Q: The target is a heavy metal-associated domain protein from Peptostreptococcaceae: MKRKLSIEGMKCSHCVGNLTDVLTEDIEGVEVLEVNLDGKYAIVDMDDSVDIDKVKALIEDLGFNLIGVE

The starting binder is a nanobody: QVQLVESGGGMVQPGGSLRLSCAASGFIIIFQDISWVRRAPGKGPEWVSTIRKHDGGTSYADSVKGRFTISRDNAKNTLYLQMNSLKPEDTALYYCATLRFRRSPEYRHWGQGTQVTVSS

The two are predicted to dock like this:
């Protein structure tokens, strides 16, 4: 399922790379389709089995906040 | 929907050149590692080249180093393979494919392939 993750705290292109790496490598079933720094969002494809609370925890470990999932 | 469409294949003489294209839709190509993989007649898939997400670092199979160049055009969301000094053993169906994980040889999405035939 395609989801839009609204994320606060990303300040630069390095942050975008770190977010992409974490979502790709540290949780199974998440495919990163786009990260938009200026728009403060990521577009991902998530398997039905993916625990959104784990996604939130991974994002927060980087120092960002997951503020919405659409 | 993620989709990869290869084009640019054809028949060429030994020593010739071709440029393959892989048009991507449903994702932005800088966010995924993408490879060229080929299937020669009677053989299984052979990895050819990879371009890494973000930094664009490239890697090549030994059999194609110095002859093939992988690149991408981010504005067109398109991957390329420039193939020079082609040999009969380069004859194959060429695919672009996204990697599932950086450290795994598993592929997530595949195109339908474009045929390259190197023959007199």
């Amino acid at each position: 399922m395609k989801r839009k993750l609204s994320i606060e705290g990303m300040k630069c292109s390095h942050c975008v790379g770190n977010l992409t790496d974490v979502l790709t490598e540290d949780i199974e079933g998440v495919e990163v389709l786009e990260v938009n720094l200026d728009g403060k969002y990521a577009i991902v494809d998530m398997d039905d089995s993916v625990d959104i609370d784990k996604v939130k925890a991974l994002i927060e470990d980087l120092g960002f906040n997951l503020i919405g999932v659409e | 929907q993620v989709q990869l469409v290869e084009s640019g294949g054809g028949m060429v003489q030994p020593g010739g050149s071709l440029r393959l294209s892989c048009a991507a839709s449903g994702f932005i190509i800088i966010f995924q590692d993408i490879s060229w993989v080929r299937r020669a007649p009677g053989k299984g898939p052979e990895w050819v080249s990879t371009i890494r997400k973000h930094d664009g670092g490239t890697s090549y199979a030994d059999s194609v180093k110095g002859r093939f160049t992988i690149s991408r055009d981010n504005a067109k969301n398109t991957l390329y393979l420039q193939m020079n000094s082609l040999k009969p053993e380069d004859t194959a169906l060429y695919y672009c494919a996204t990697l599932r994980f950086r450290r795994s040889p598993e592929y997530r999405h595949w195109g339908q392939g474009t045929q390259v035939t190197v023959s007199s």

Where do they meet?

A: The structures and binding changes here all come from computer prediction, not measurement. With each chain numbered sequentially, the site spans a target helix (V16, G17, T20, D21, T24, E25), loop residue E28 and a strand from V30 to V35. The nanobody's CDR1 lies along the strand, CDR2 faces the helix, and CDR3 reaches both. Each candidate is compared with the template, the best design so far.

Q: CDR3's R102 forms a salt bridge with target D21 and a backbone hydrogen bond to E25. What does R102K do?

A: It gives a predicted loss, with no reliable pose to show new contacts. Lysine keeps the charge, so arginine's reach or shape may matter.

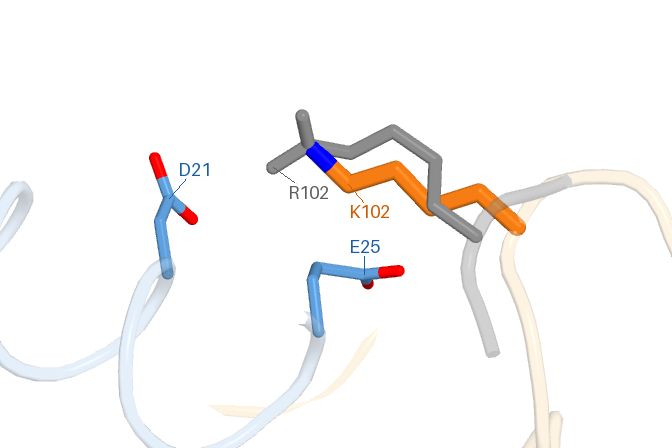
R102K is overlaid on the template's pose, with the old side chain gray, the new one orange, and target D21 and E25 blue. These views use one predicted model apiece and draw its polar contacts as dashes; only those that persist from model to model count as bonds in the text.

Q: R108, also in CDR3, rests against target E31. How does R108Y fare?

A: A loss is predicted, and the binder's placement is uncertain. Removing a positive charge beside glutamate could be the cost.

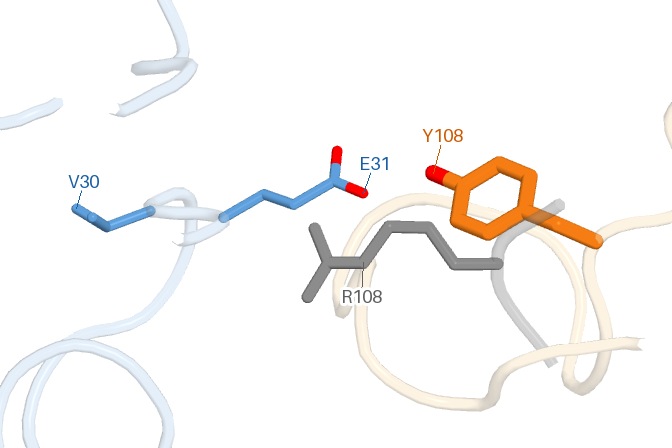
R108Y is overlaid on the template's pose near target V30 and E31.

Q: And R108K, which keeps a positive charge by target E31?

A: That is a predicted loss too, without a dependable pose. Charge alone seems insufficient here.

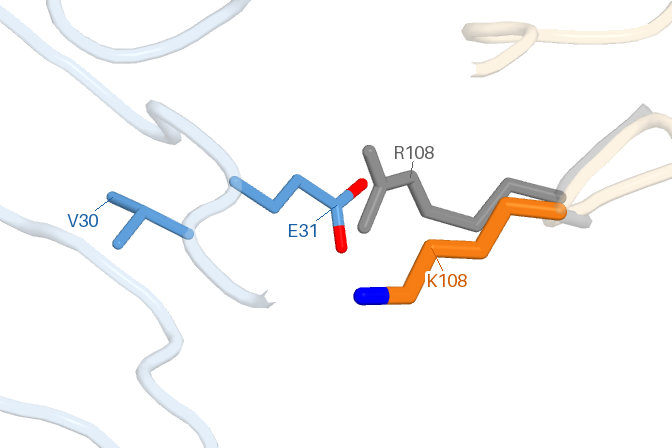
R108K is shown beside target V30 and E31.

Q: CDR1's F31 nestles among target V16, T20, V32, E34 and V35. What about F31W?

A: The prediction is a loss. The new contacts are unclear, but tryptophan may be too bulky for this spot between helix and strand.

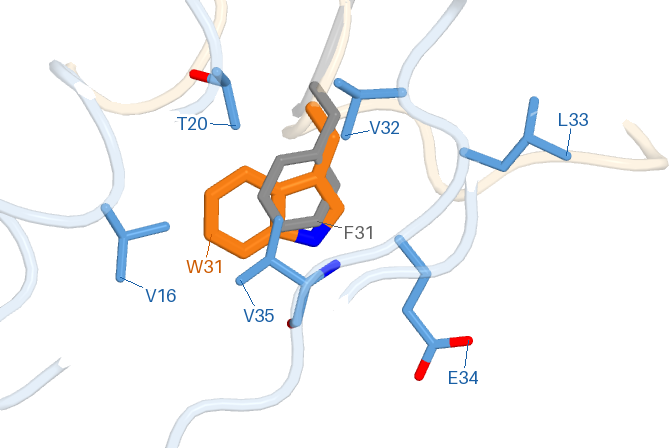
F31W appears with target V16, T20 and V32 through V35.

Q: CDR3's F101 only grazes target T24, E25 and E28. What follows from F101I?

A: A predicted loss follows, with no settled pose. Such light original contacts don't explain it.

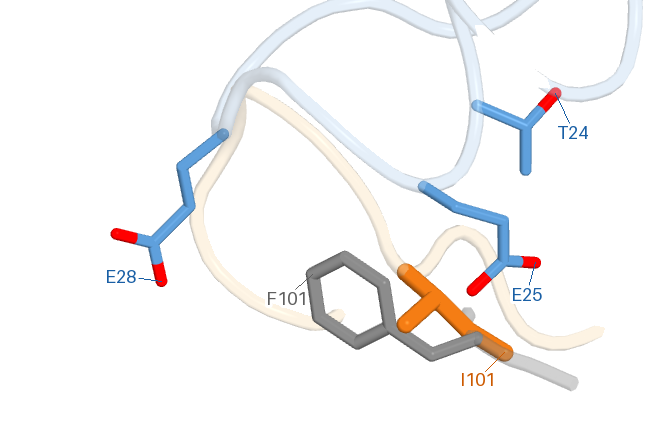
F101I is superimposed on the template's pose by target T24, E25 and E28.

Q: What if R108D replaces the arginine lying against target E31?

A: It registers a predicted loss. The pose is uncertain, though repulsion between two acids is plausible.

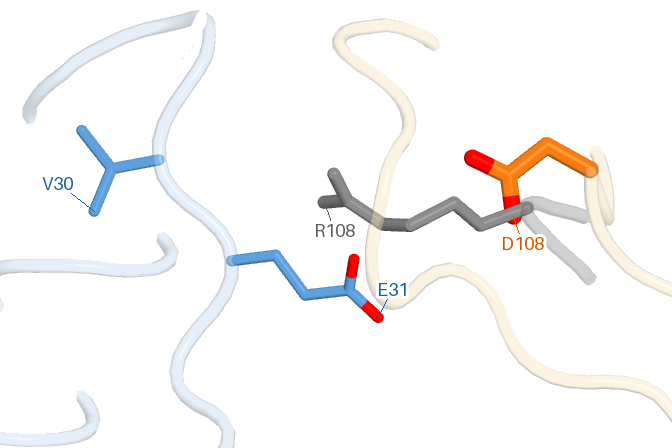
R108D is placed in the template's pose near target V30 and E31.

Q: CDR1's Q32 touches target E31 and hydrogen-bonds to both it and the backbone of target V32. How does Q32L compare?

A: It comes out as a predicted loss, lacking a trustworthy pose. Leucine's side chain cannot form either hydrogen bond, which probably hurts.

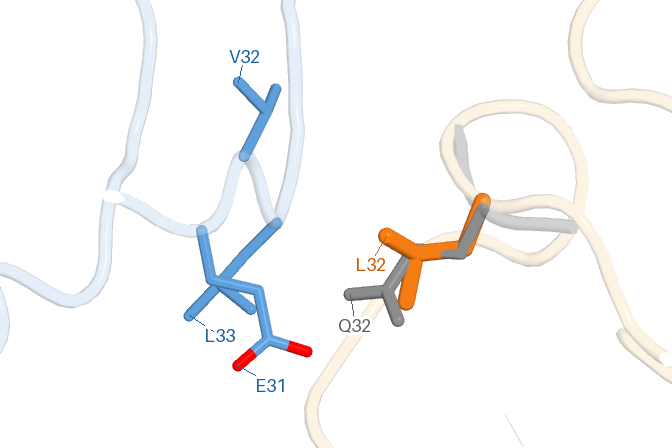
Q32L is shown with target E31, V32 and L33.

Q: F31Y adds a hydroxyl to the ring lodged between the target's helix and strand. What happens?

A: This swap brings a predicted loss and no clear placement. A polar group may sit poorly among the target's valines.

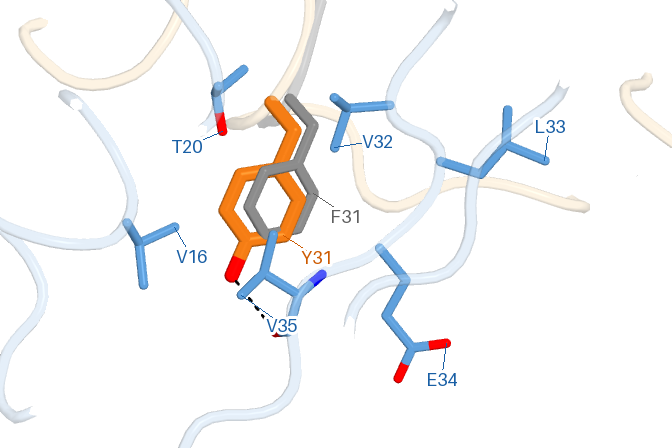
F31Y appears with target V16, T20 and V32 through V35.

Q: How about R108Q, at the contact with target E31?

A: It is a predicted loss, with the geometry unresolved. Glutamine can hydrogen-bond, but perhaps lacks the necessary length and charge.

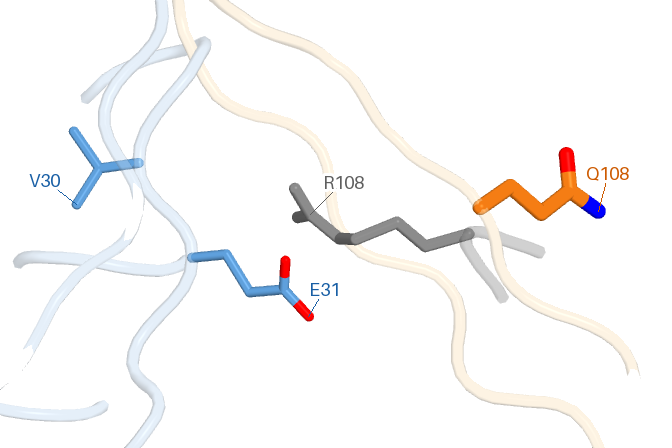
R108Q is overlaid on the template's pose beside target V30 and E31.

Q: CDR1's G26 just brushes target L33. What does G26V do?

A: It leads to a predicted loss and an uncertain pose. The contacts offer no explanation, though glycine may allow a backbone shape that valine resists.

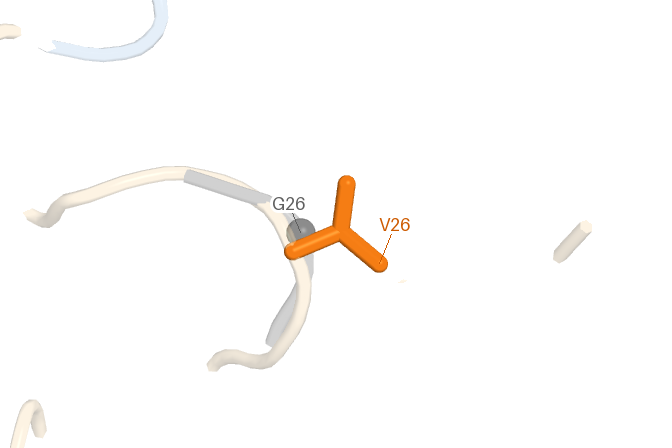
G26V is overlaid on the template's pose, with no target residue near enough to draw.

Q: And Q32W, where glutamine hydrogen-bonds to target E31 and V32?

A: Expect a loss, with no reliable view of the contacts. Like leucine, tryptophan probably cannot reproduce the small amide's pairing with the strand.

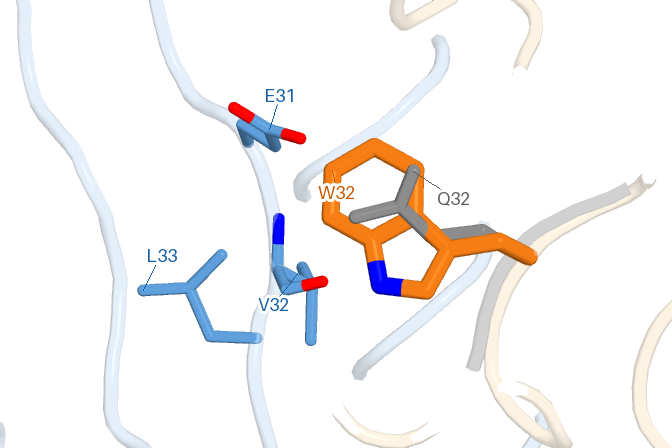
Q32W is set into the template's pose by target E31, V32 and L33.

Q: What does R108H make of the contact with target E31?

A: The result is a predicted loss, without a firm pose. Histidine is shorter and mostly neutral, so it likely complements glutamate less well.

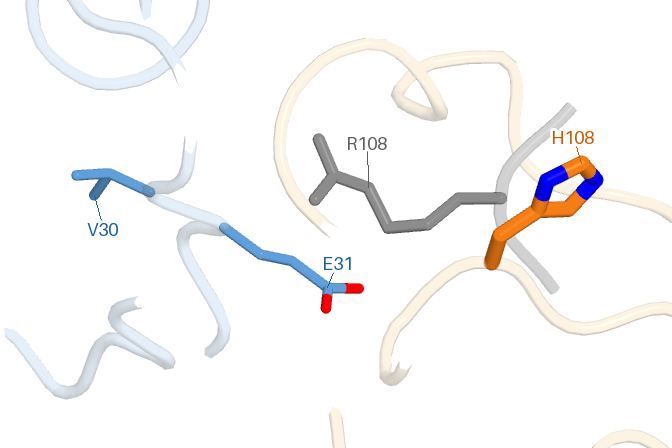
R108H is superimposed on the template's pose near target V30 and E31.

Q: F101M puts a flexible chain where the ring skims target T24, E25 and E28. How does it do?

A: It shows a predicted loss, and its placement is unclear. As with isoleucine, an aliphatic side chain may offer this polar patch little.

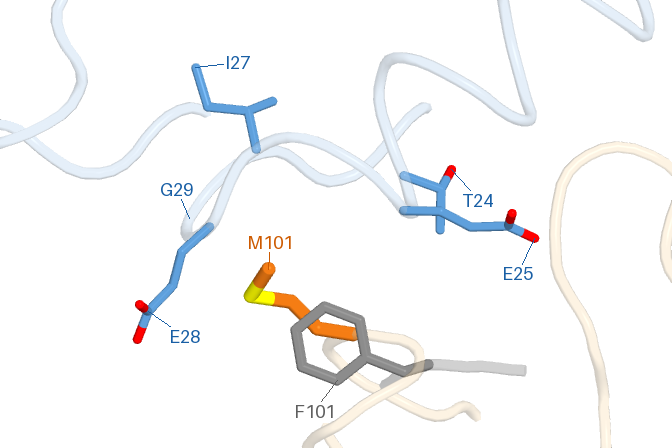
F101M is shown with target T24, E25, I27, E28 and G29.

Q: And F101Y, at that same light contact?

A: Predicted binding is essentially unchanged, so the template keeps phenylalanine. Tyrosine settles against target E25, apparently adding little.

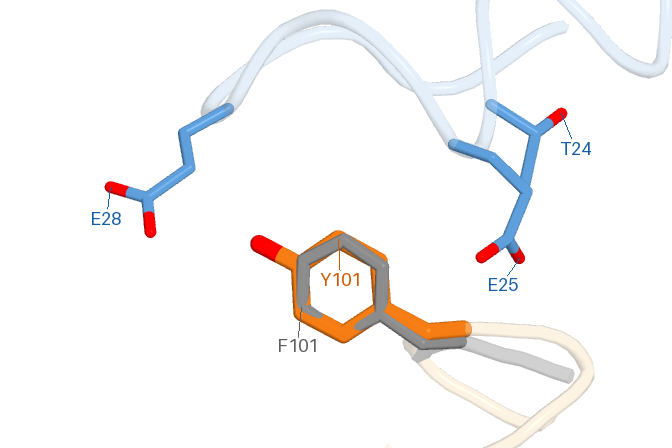
F101Y appears beside target T24, E25 and E28.

Q: What about F31N, replacing the ring that sits against target V16, T20 and the strand?

A: A loss is predicted, with no dependable pose. Small, polar asparagine probably leaves this largely hydrophobic patch poorly covered.

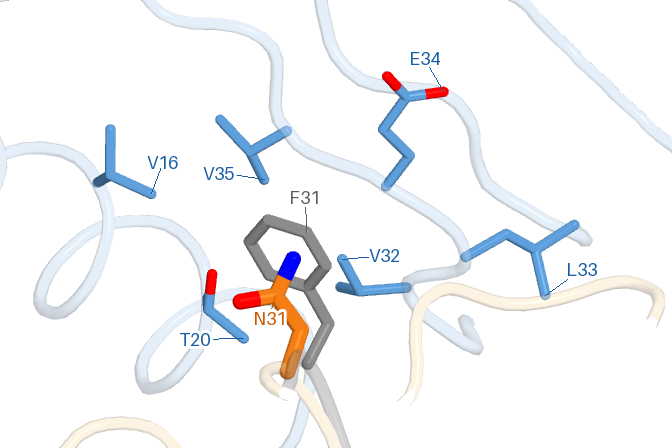
F31N is overlaid on the template's pose among target V16, T20 and V32 through V35.

Q: CDR2's K53 lies against target T20 and D21, and forms salt bridges with D21 and E25. What does K53R do?

A: It gives a large predicted gain and becomes the template. Arginine keeps both salt bridges and now rests on target D21 and T24. Its broad guanidinium group may span the helix's two acids more comfortably.

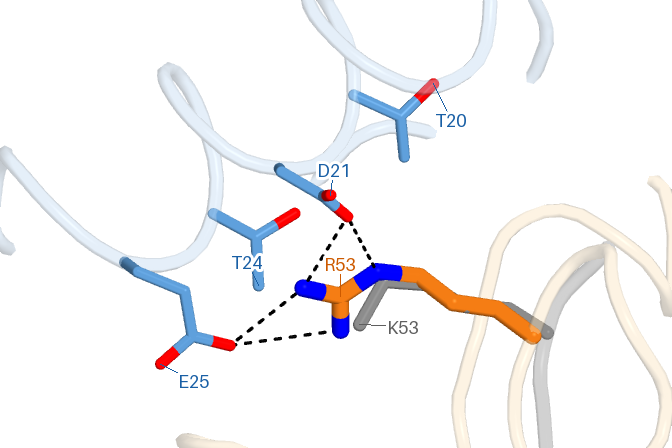
K53R is shown with target T20, D21, T24 and E25.

Q: On that template, what about F101R, where phenylalanine hardly reaches target T24, E25 and E28?

A: A predicted gain follows, and the template now carries K53R+F101R. R101 lies against target E28 and forms a salt bridge with it, while binder R108 gains one with target E31. The likely benefit is charge pairing that isoleucine, methionine and tyrosine cannot supply.

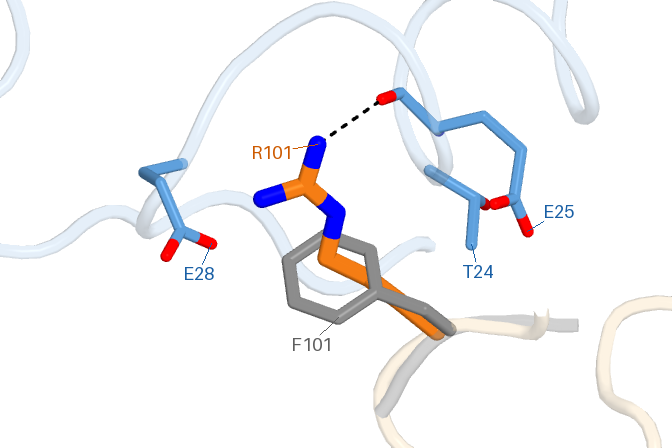
F101R appears with target T24, E25 and E28.

Q: Binder F31 still sits among target V16, T20, V32, E34 and V35. How does F31Y fare on this template?

A: Here it is a large predicted loss. Tyrosine keeps those contacts and adds a hydrogen bond to the backbone of target V35, but binder R101 loses its packing against target E28. Burying the hydroxyl may cost more than the new bond returns, or it may shift the binder.

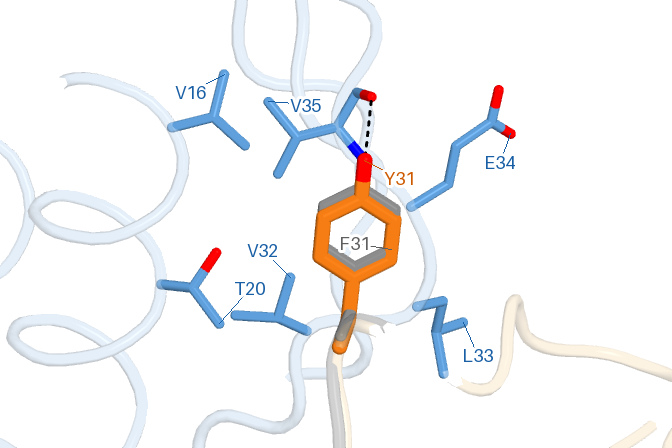
F31Y is shown among target V16, T20 and V32 through V35.

Q: Binder R108 now both touches target E31 and forms a salt bridge with it. What does R108A do?

A: It produces a predicted loss. Alanine scarcely reaches E31, and binder H109 loses its packing there too. Arginine may both pair with the acid and help position its neighbour.

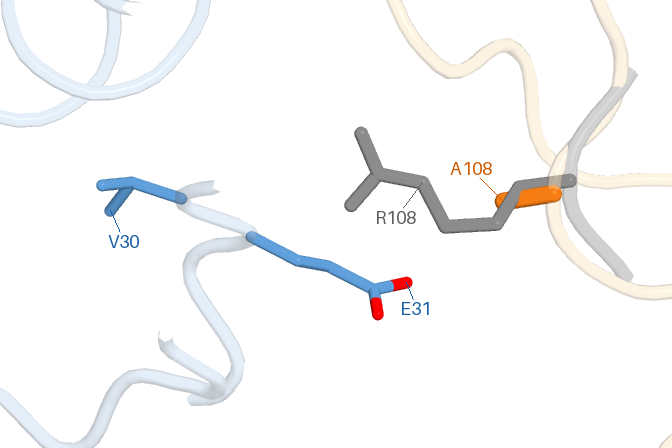
R108A appears beside target V30 and E31.

Q: Which design is best overall?

A: K53R+F101R is, with a large predicted gain over the start, although confidence in its modelled interface is only moderate. Its sequence is: QVQLVESGGGMVQPGGSLRLSCAASGFIIIFQDISWVRRAPGKGPEWVSTIRRHDGGTSYADSVKGRFTISRDNAKNTLYLQMNSLKPEDTALYYCATLRRRRSPEYRHWGQGTQVTVSS

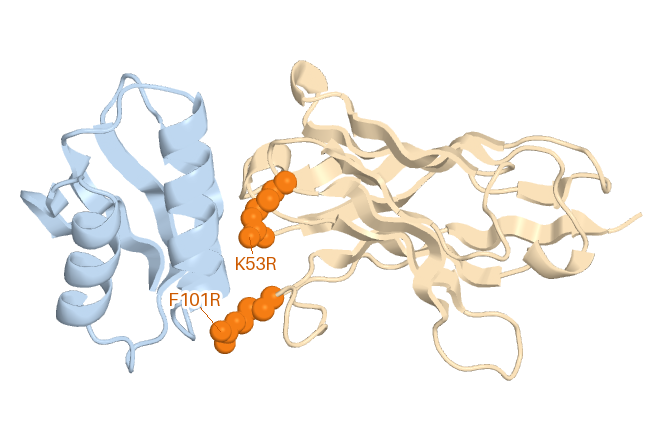
The whole final complex shows the target in pale blue and the binder in pale orange, with the K53R and F101R side chains as orange spheres.

Q: What does this target want from a binder?

A: The predictions favor arginines facing its acids: binder R53 at target D21 and E25, R101 at E28, and R108 at E31. Arginine outranks lysine at binder positions 53, 102 and 108, suggesting that shape matters alongside charge. In the final model, though, R102 keeps only its backbone hydrogen bond to target E25.

They also favor phenylalanine at binder position 31, between helix and strand, and a hydrogen-bonding glutamine at 32. Other modelled contacts go untested by swaps: binder F27 and the I28 backbone engage target L33, while binder H54 and H109 hydrogen-bond to target T20 and E31, respectively. Binder D33 sits near the like-charged target E25, a possible liability that is also untested.

The predictions argue against a larger or more polar residue at binder position 31, hydrophobic replacements at 32, aliphatic ones at 101, valine at 26, and giving up arginine at 108. Most of those candidates lack a reliable pose, so the reasons are more tentative than the ranking.